Student: The target is an ArsR family transcriptional regulator from Rathayibacter, possibly just one domain of it. The site spans helical segments and nearby loops, and the binder is an antibody Fv.

Target: MSEYVRPANLTEALDRAIDVLGNRVKVAALLALQEGGATGTELAARLGVSQVLVRYHLVALERLGILTVEPPRSEVDVRRRYFHVDRSALACLVDALNVVLSNTSTEMLPIGGASRTSGLGRADRPAR

Starting binder: VH: QVQLLQGGAGLLKPSETLSLTCAVYGGSVSDYNWSWIRQPPGKGLEWIGEILNNGSTNYNPSLESRISISVDTSKNQVFLRVRFVTAADTAVYFCSGVYDDDDFHDAFEIWGQGTMVTVSS VL: DIVMTQSPLSLPVTPGEPASISCRSSQSLELDEEMSALVWYLQKPGQAPHLLIYLGSNLYSGVPGRFSGSGSGTDFTLKISRVEVEDVGVYYCMQNLELPYTFGQGTKLEIK

Modelled complex:
Amino acid sequence: MSEYVRPANLTEALDRAIDVLGNRVKVAALLALQEGGATGTELAARLGVSQVLVRYHLVALERLGILTVEPPRSEVDVRRRYFHVDRSALACLVDALNVVLSNTSTEMLPIGGASRTSGLGRADRPAR
Amino acid sequence: QVQLLQGGAGLLKPSETLSLTCAVYGGSVSDYNWSWIRQPPGKGLEWIGEILNNGSTNYNPSLESRISISVDTSKNQVFLRVRFVTAADTAVYFCSGVYDDDDFHDAFEIWGQGTMVTVSS
Amino acid sequence: DIVMTQSPLSLPVTPGEPASISCRSSQSLELDEEMSALVWYLQKPGQAPHLLIYLGSNLYSGVPGRFSGSGSGTDFTLKISRVEVEDVGVYYCMQNLELPYTFGQGTKLEIK
């Protein structure tokens, strides 16, 4: 059983990105929705997974704001509800992962051996 | 309230095709995902397969090559066919529906009365 | 296939007393810390099964409050706080996490 630890150095945004993009069913659902909205039934059929499993992950993605639903949630159950990707929200989620690739405090990624020899290095810091 | 009324042949010889119907009253066949479940005499329940409201089917691998499930929307009915029956197919057959929306948990809410099917030796 | 194992297979009870039925799955049915892909049905004599509990612990509409479901992972329990005569029949657990859906063998609840 995997242990679900949330290290203190993760921002809330990065933690959400890991929760979504580290899950196979969630990612598969997002890929399937790239071409347009779908119902939970349609996604279950396309992905070859059970109704309960896919609906669980769709609702989880909706709670995180990554998916929207049509028609909107109401007290009255509807026959068919379509899930749509909020592309702006998804882009923000993906962007949160970019901190792993770069240092946001003005420092440079190494570029082979062509590093600066220029002397004034009070570089520092500030950064952001 | 949605009600299901089952029909079809009850006594078959080996190698014949089992054909069962499930008529839907008080609702639309298009609003549900449909399953067939069978119960041999004195035994437990076995899920046979389903047809989703988009027409996709999933069958239990134990029966997959012999089974077909379909819907006729003009008659508001669900059908089960099992080819090449043997004595092992003797059971009560139930149709069951799950209301298709994202607020249900895909449990079998609505059940037909069951149809006893006997395959002679 | 996920194997569902119930115990006991036969459960004689006296009306007014509690009853408890166990269901174990061959792999985890957990969706999250609160919900599992586990369903309970009751089949009364001569009838089709009917739904009691879904997602492990959620009571289906119209089911008496004396029924409750609990458990997580691979171990689940259905409880009846005070058995009534109309509760006799065979109780089945079912997993709906992955196809094919599979049932336990059933627990026959009888009045002593």

Tutor: Numbering is sequential along each chain, and binder residues are marked heavy or light. Structures and binding effects alike are computed, not measured, and may be mistaken.

Student: The first candidate puts tyrosine in place of heavy Asp31, which rests against target Arg79, and isoleucine in place of light Leu31, which packs against target Tyr56 and hydrogen-bonds to it through the backbone. Is looser binding predicted?

Tutor: Yes, much looser. No reliable docking arrangement emerges, so contacts cannot identify the cause. The starting design remains the running best.

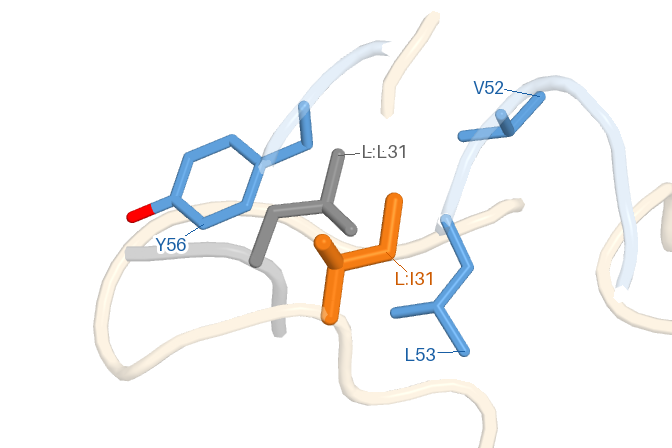
Isoleucine (orange) replaces light Leu31 (gray) near target Val52, Leu53 and Tyr56 (blue). These views use one predicted model apiece and draw its polar contacts as dashes; a bond that most other predictions lack is treated as absent in the text.

Student: Does tyrosine in place of heavy Phe104, which grazes target Arg55, weaken or strengthen the modelled grip?

Tutor: It weakens the modelled grip and is dropped. Tyrosine also just grazes Arg55, leaving the loss unexplained.

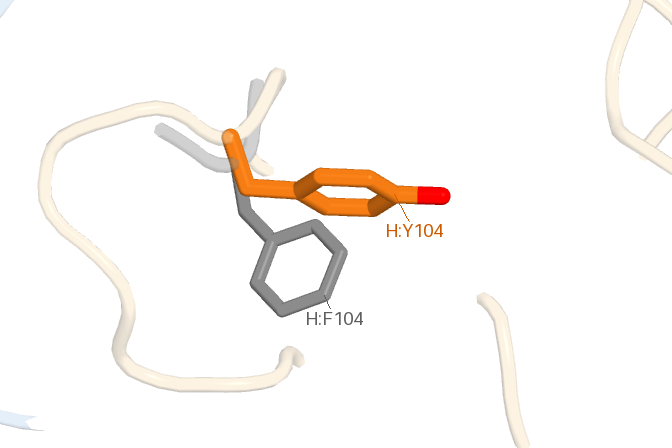
Tyrosine replaces heavy Phe104, with no target residue close enough to draw.

Student: Heavy Leu52 lies against target Thr41. Is histidine in its place tolerated without loss of predicted affinity?

Tutor: No, predicted affinity falls, so leucine stays. Histidine reaches target Thr41 and Ala45, but the binder shifts and light Asn96 leaves target Val52. The polar ring may fit less comfortably.

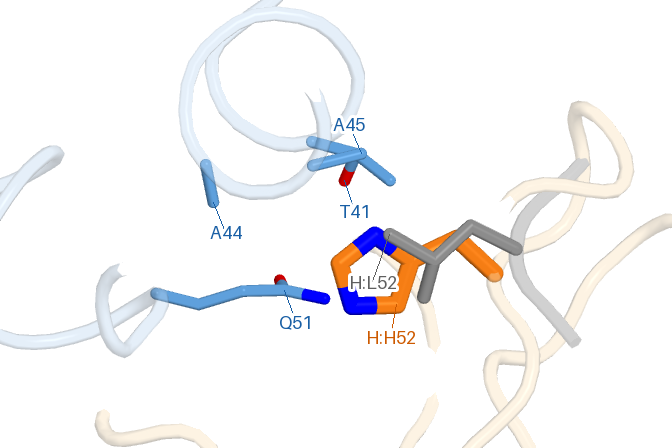
Histidine replaces heavy Leu52 near target Thr41, Ala45 and Gln51.

Student: Does methionine alone in place of light Leu31, against target Tyr56, improve computed binding?

Tutor: No, it is a predicted regression. Methionine touches target Val52, Leu53 and Tyr56, but the backbone hydrogen bond disappears. Leucine is kept, its shape perhaps seating this loop better.

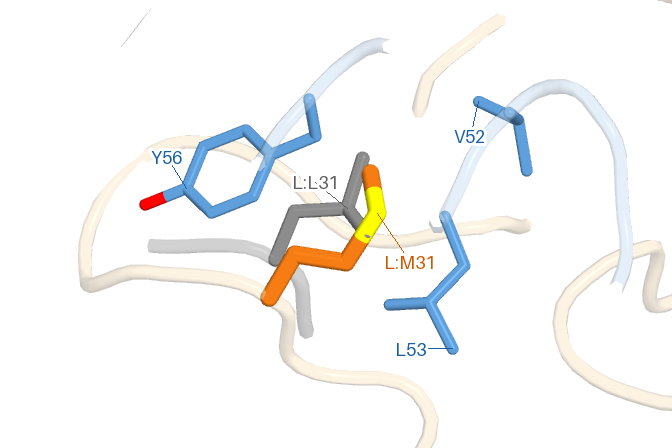
Methionine replaces light Leu31 beside target Val52, Leu53 and Tyr56.

Student: Heavy Asp100 and Asp106 both form salt bridges with target Arg55. The former also hydrogen-bonds to target Thr41, while the latter contacts target Gln51 and the Val52 backbone. Do tyrosine in place of Asp100 and glutamine in place of Asp106 favour or disfavour the modelled complex?

Tutor: The modelled complex is disfavoured, and neither is kept. Tyrosine reaches target Thr39, Thr41, Arg79 and Arg80, and glutamine packs against Gln51, Val52 and Arg55. Both original salt bridges vanish, though, as does one from heavy Asp102 to target Arg73. Heavy Asp103 pairs with Arg55 instead, apparently insufficient compensation.

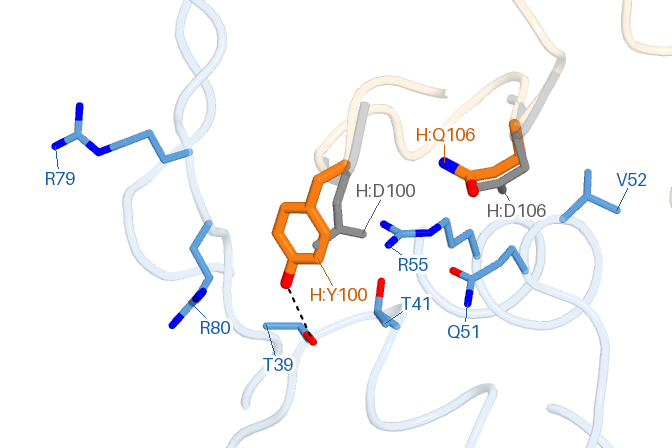
Tyrosine and glutamine replace heavy Asp100 and Asp106 near target Thr41, Gln51, Val52 and Arg55.

Student: Heavy Asn54 skims target Thr41, Glu42 and Ala45. Is the target expected to be held less tightly with isoleucine in its place?

Tutor: No, the prediction is tighter binding, making this the running best. Isoleucine settles against Thr41 and Glu42, probably covering their nonpolar carbons better than an amide does.

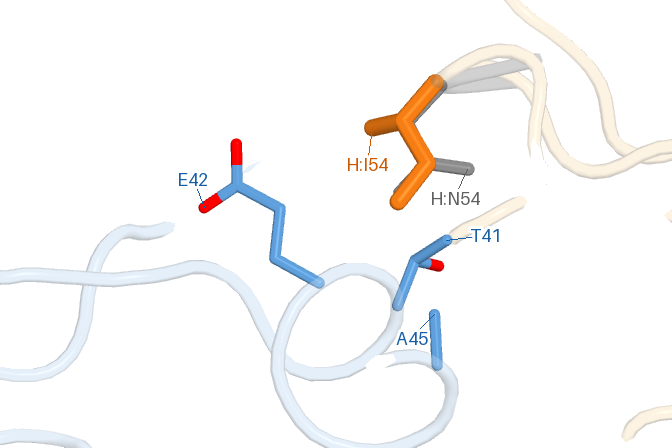
Isoleucine replaces heavy Asn54 beside target Thr41, Glu42 and Ala45.

Student: Next come serine in place of that heavy Ile54 and tyrosine in place of heavy Asp103, which has no lasting target contact. Is the computed grip weaker or stronger?

Tutor: The computed grip is far weaker, and both are discarded. Serine scarcely reaches target Thr41 and Glu42, while tyrosine meets target Asp77. Losing isoleucine's packing is a plausible cause, though tyrosine may contribute.

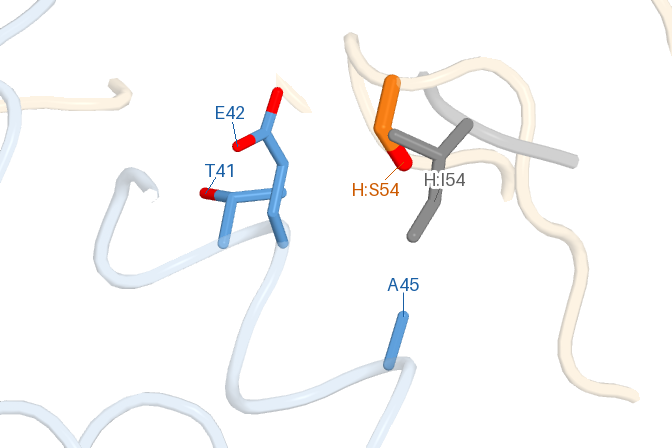
Serine replaces heavy Ile54 near target Thr41, Glu42 and Ala45.

Student: Is lysine in place of the same unengaged heavy Asp103 predicted to be tolerated?

Tutor: Yes, with predicted affinity essentially unchanged, so the running best stands. Lysine forms a salt bridge with target Asp77, but such pairs may barely repay the cost of displacing water.

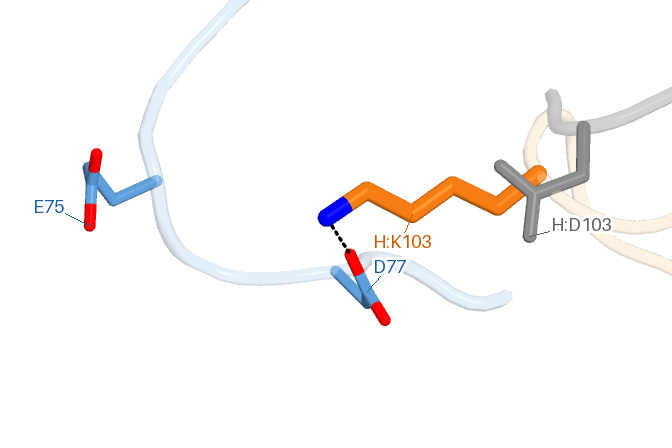
Lysine replaces heavy Asp103 near target Glu75 and Asp77.

Student: Heavy Asn53 now brushes target Thr41 and Arg80, and heavy Ser56 brushes target Ala45. Do threonine in place of Asn53 and tyrosine in place of Ser56 improve modelled binding?

Tutor: Yes, a predicted improvement, and both join the running best. Threonine packs against Arg80 and tyrosine against Ala45. Heavy Asp100 gains a salt bridge to Arg80, while heavy Asp31 and Tyr99 release target Arg79. Closer packing may help, but neither mutation can be credited separately.

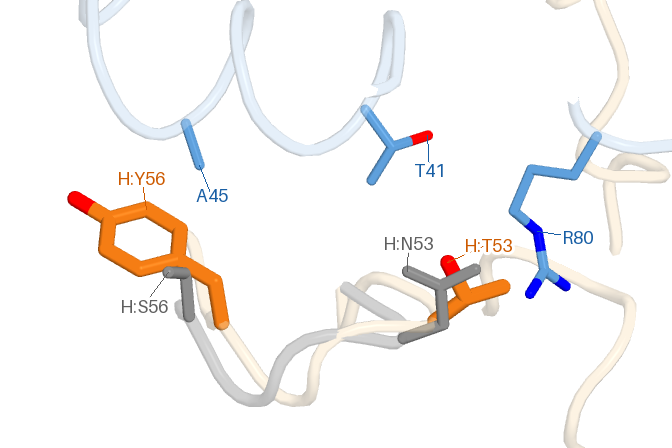
Threonine and tyrosine replace heavy Asn53 and Ser56 near target Thr41, Ala45 and Arg80.

Student: Take leucine in place of heavy Asp100, which bonds with target Thr41, Arg55 and Arg80, and glycine in place of light Leu31, against target Tyr56. Is complex formation predicted to be favoured?

Tutor: It is strongly disfavoured in the prediction, so both are dropped. The binder shifts, leucine makes none of those polar bonds, and glycine hardly reaches Tyr56. Losing either charge pairing or nonpolar bulk could be responsible.

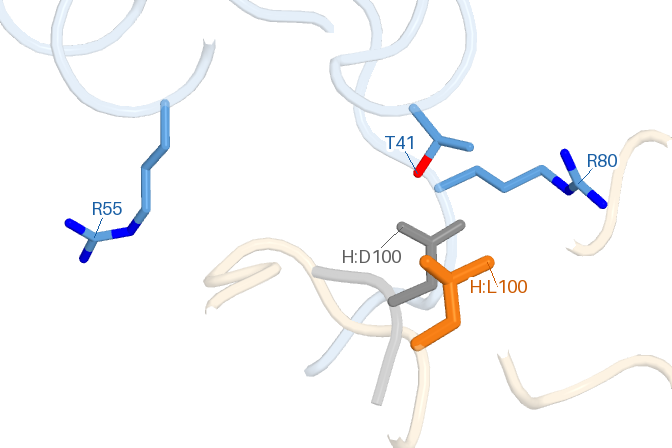
Leucine replaces heavy Asp100 near target Thr41, Arg55 and Arg80.

Student: Light Asp32 touches and hydrogen-bonds to target Tyr56. Light Asn96 touches target Val52 and makes a backbone hydrogen bond to target Ser50. Is looser binding expected with methionine in place of Asp32 and threonine in place of Asn96?

Tutor: Yes, much looser binding is expected, and neither is retained. Methionine packs against Tyr56 without the hydrogen bond, while threonine keeps Ser50 but loses Val52. Heavy Asp106 also loses its salt bridge to target Arg55. These losses may add up.

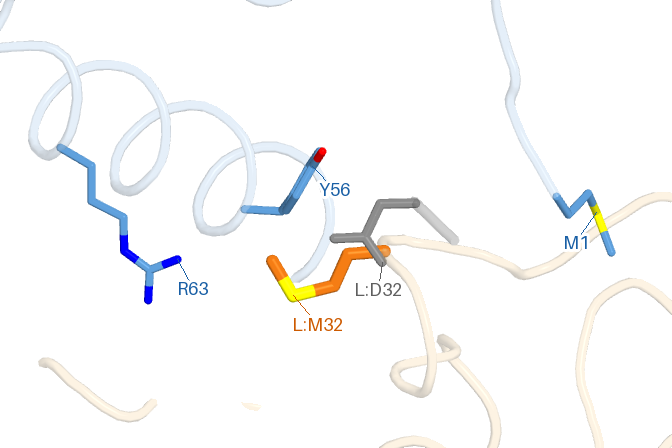
Methionine replaces light Asp32 near target Met1, Tyr56 and Arg63.

Student: What about tyrosine in place of light Leu31, against target Tyr56, with threonine in place of light Leu97, which contacts target Leu53 and, through a backbone bond, Ser50? Do they weaken or strengthen the predicted grip?

Tutor: The predicted grip weakens greatly, so both leucines stay. The new tyrosine contacts Leu53 and Tyr56, but threonine loses Leu53. The binder shifts, breaking heavy Asp102's salt bridge to target Arg73. This nonpolar patch seems sensitive to side-chain shape.

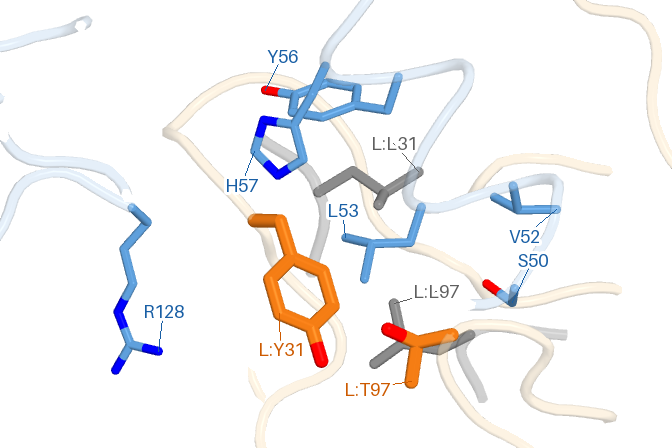
Tyrosine and threonine replace light Leu31 and Leu97 near target Ser50, Leu53 and Tyr56.

Student: In the running best, heavy Phe104 now lies against target Arg55, Tyr56 and Val59. Is tyrosine in its place tolerated in this model?

Tutor: Yes, computed affinity is about the same, though the mutation is not adopted. Tyrosine touches the same residues, its hydroxyl apparently adding nothing. The contrast with its earlier result suggests that context matters.

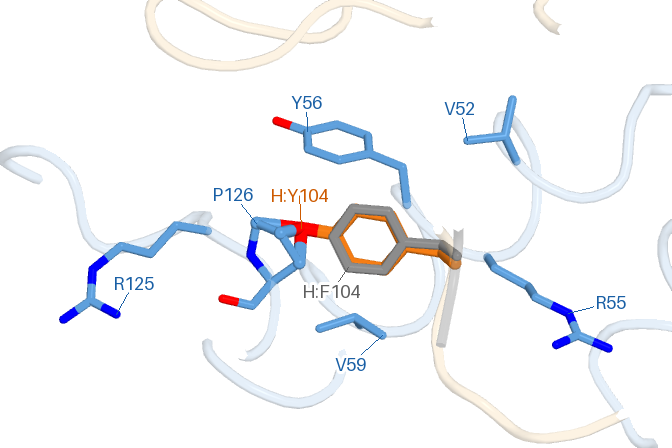
Tyrosine replaces heavy Phe104 beside target Arg55, Tyr56 and Val59.

Student: Heavy Asp101 touches target Val78 and makes a backbone hydrogen bond to target Arg55. Does glycine in its place, with methionine in place of that same heavy Phe104, improve predicted binding?

Tutor: Yes, predicted binding improves, giving a new running best. Glycine preserves the backbone bond, and methionine packs against target Arg55 and Tyr56. Heavy Asp102 gains a backbone bond to target Asp77, and heavy Asp31 switches from target Arg80 to Arg79. Greater flexibility, or less negative charge near Asp77, may help, though the mutations are not separated.

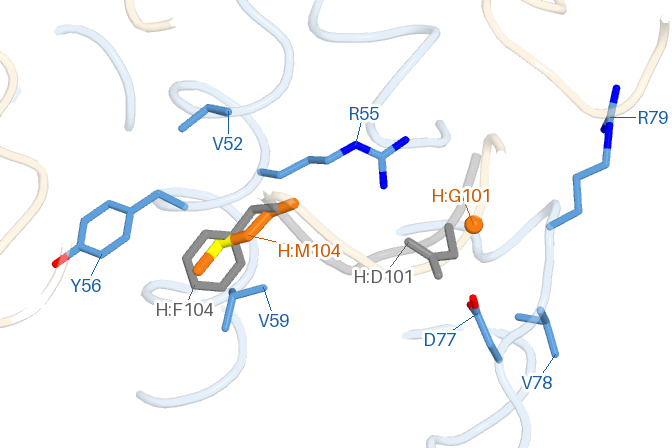
Glycine and methionine replace heavy Asp101 and Phe104 near target Arg55, Tyr56, Asp77 and Val78.

Student: Light Leu99 makes no persistent target contact. Does phenylalanine in its place favour or disfavour the computed complex?

Tutor: Neither; predicted complex formation is essentially unaffected, and leucine remains. Phenylalanine and light Tyr101 both meet target Ser50, which probably offers little nonpolar surface.

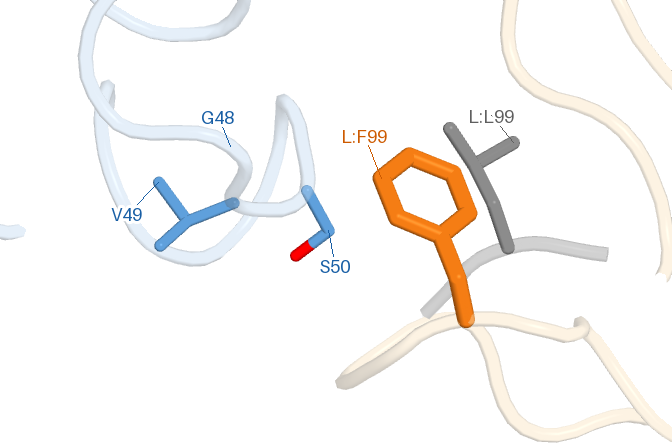
Phenylalanine replaces light Leu99 near target Gly48, Val49 and Ser50.

Student: Heavy Asn33 only grazes target Thr41 and Gln51. Is the target predicted to be bound less tightly with serine in its place?

Tutor: No, about equally tightly in the prediction, so the running best stands. Serine makes no regular contact, and heavy Met104 trades target Tyr56 for Gln51. The asparagine probably contributes little.

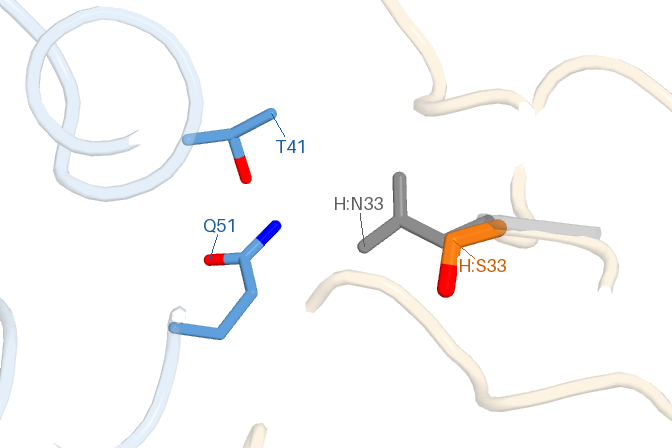
Serine replaces heavy Asn33 near target Thr41 and Gln51.

Student: Which design is best overall?

Tutor: The one carrying heavy Thr53, Ile54, Tyr56, Gly101 and Met104. Its interface is confidently modelled, and its predicted binding is far better than at the start.

Final binder: VH: QVQLLQGGAGLLKPSETLSLTCAVYGGSVSDYNWSWIRQPPGKGLEWIGEILTIGYTNYNPSLESRISISVDTSKNQVFLRVRFVTAADTAVYFCSGVYDGDDMHDAFEIWGQGTMVTVSS VL: DIVMTQSPLSLPVTPGEPASISCRSSQSLELDEEMSALVWYLQKPGQAPHLLIYLGSNLYSGVPGRFSGSGSGTDFTLKISRVEVEDVGVYYCMQNLELPYTFGQGTKLEIK

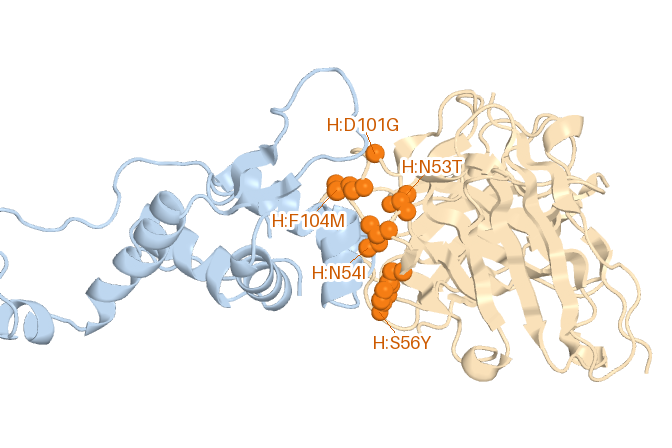
The final complex shows the target in pale blue, the binder in pale orange and the changed side chains as orange spheres.

Student: What does this target want from a binder?

Tutor: The predictions favour acids facing its arginines: heavy Asp100 at Arg55, heavy Asp102 at Arg73 and Arg81, and heavy Asp31 at Arg79. They favour nonpolar packing from heavy Leu52 and Ile54 around target Thr41 and Glu42, with the isoleucine the clearest single gain. Heavy Tyr56 over target Ala45, and flexible heavy Gly101 and Met104 around target Arg55, have support only as parts of paired mutations.

On the light chain, the predictions favour Leu31 and Leu97 against the target's Val52, Leu53 and Tyr56 patch, Asp32 hydrogen-bonding to that tyrosine, and the backbones of Asn96 and Leu97 holding target Ser50. They argue against replacing light Leu31, stripping the charge from heavy Asp100, or making heavy positions 52 and 54 polar, although much of that evidence comes from double mutations. Extra contacts alone, as from heavy Lys103 or light Phe99, bring no predicted gain.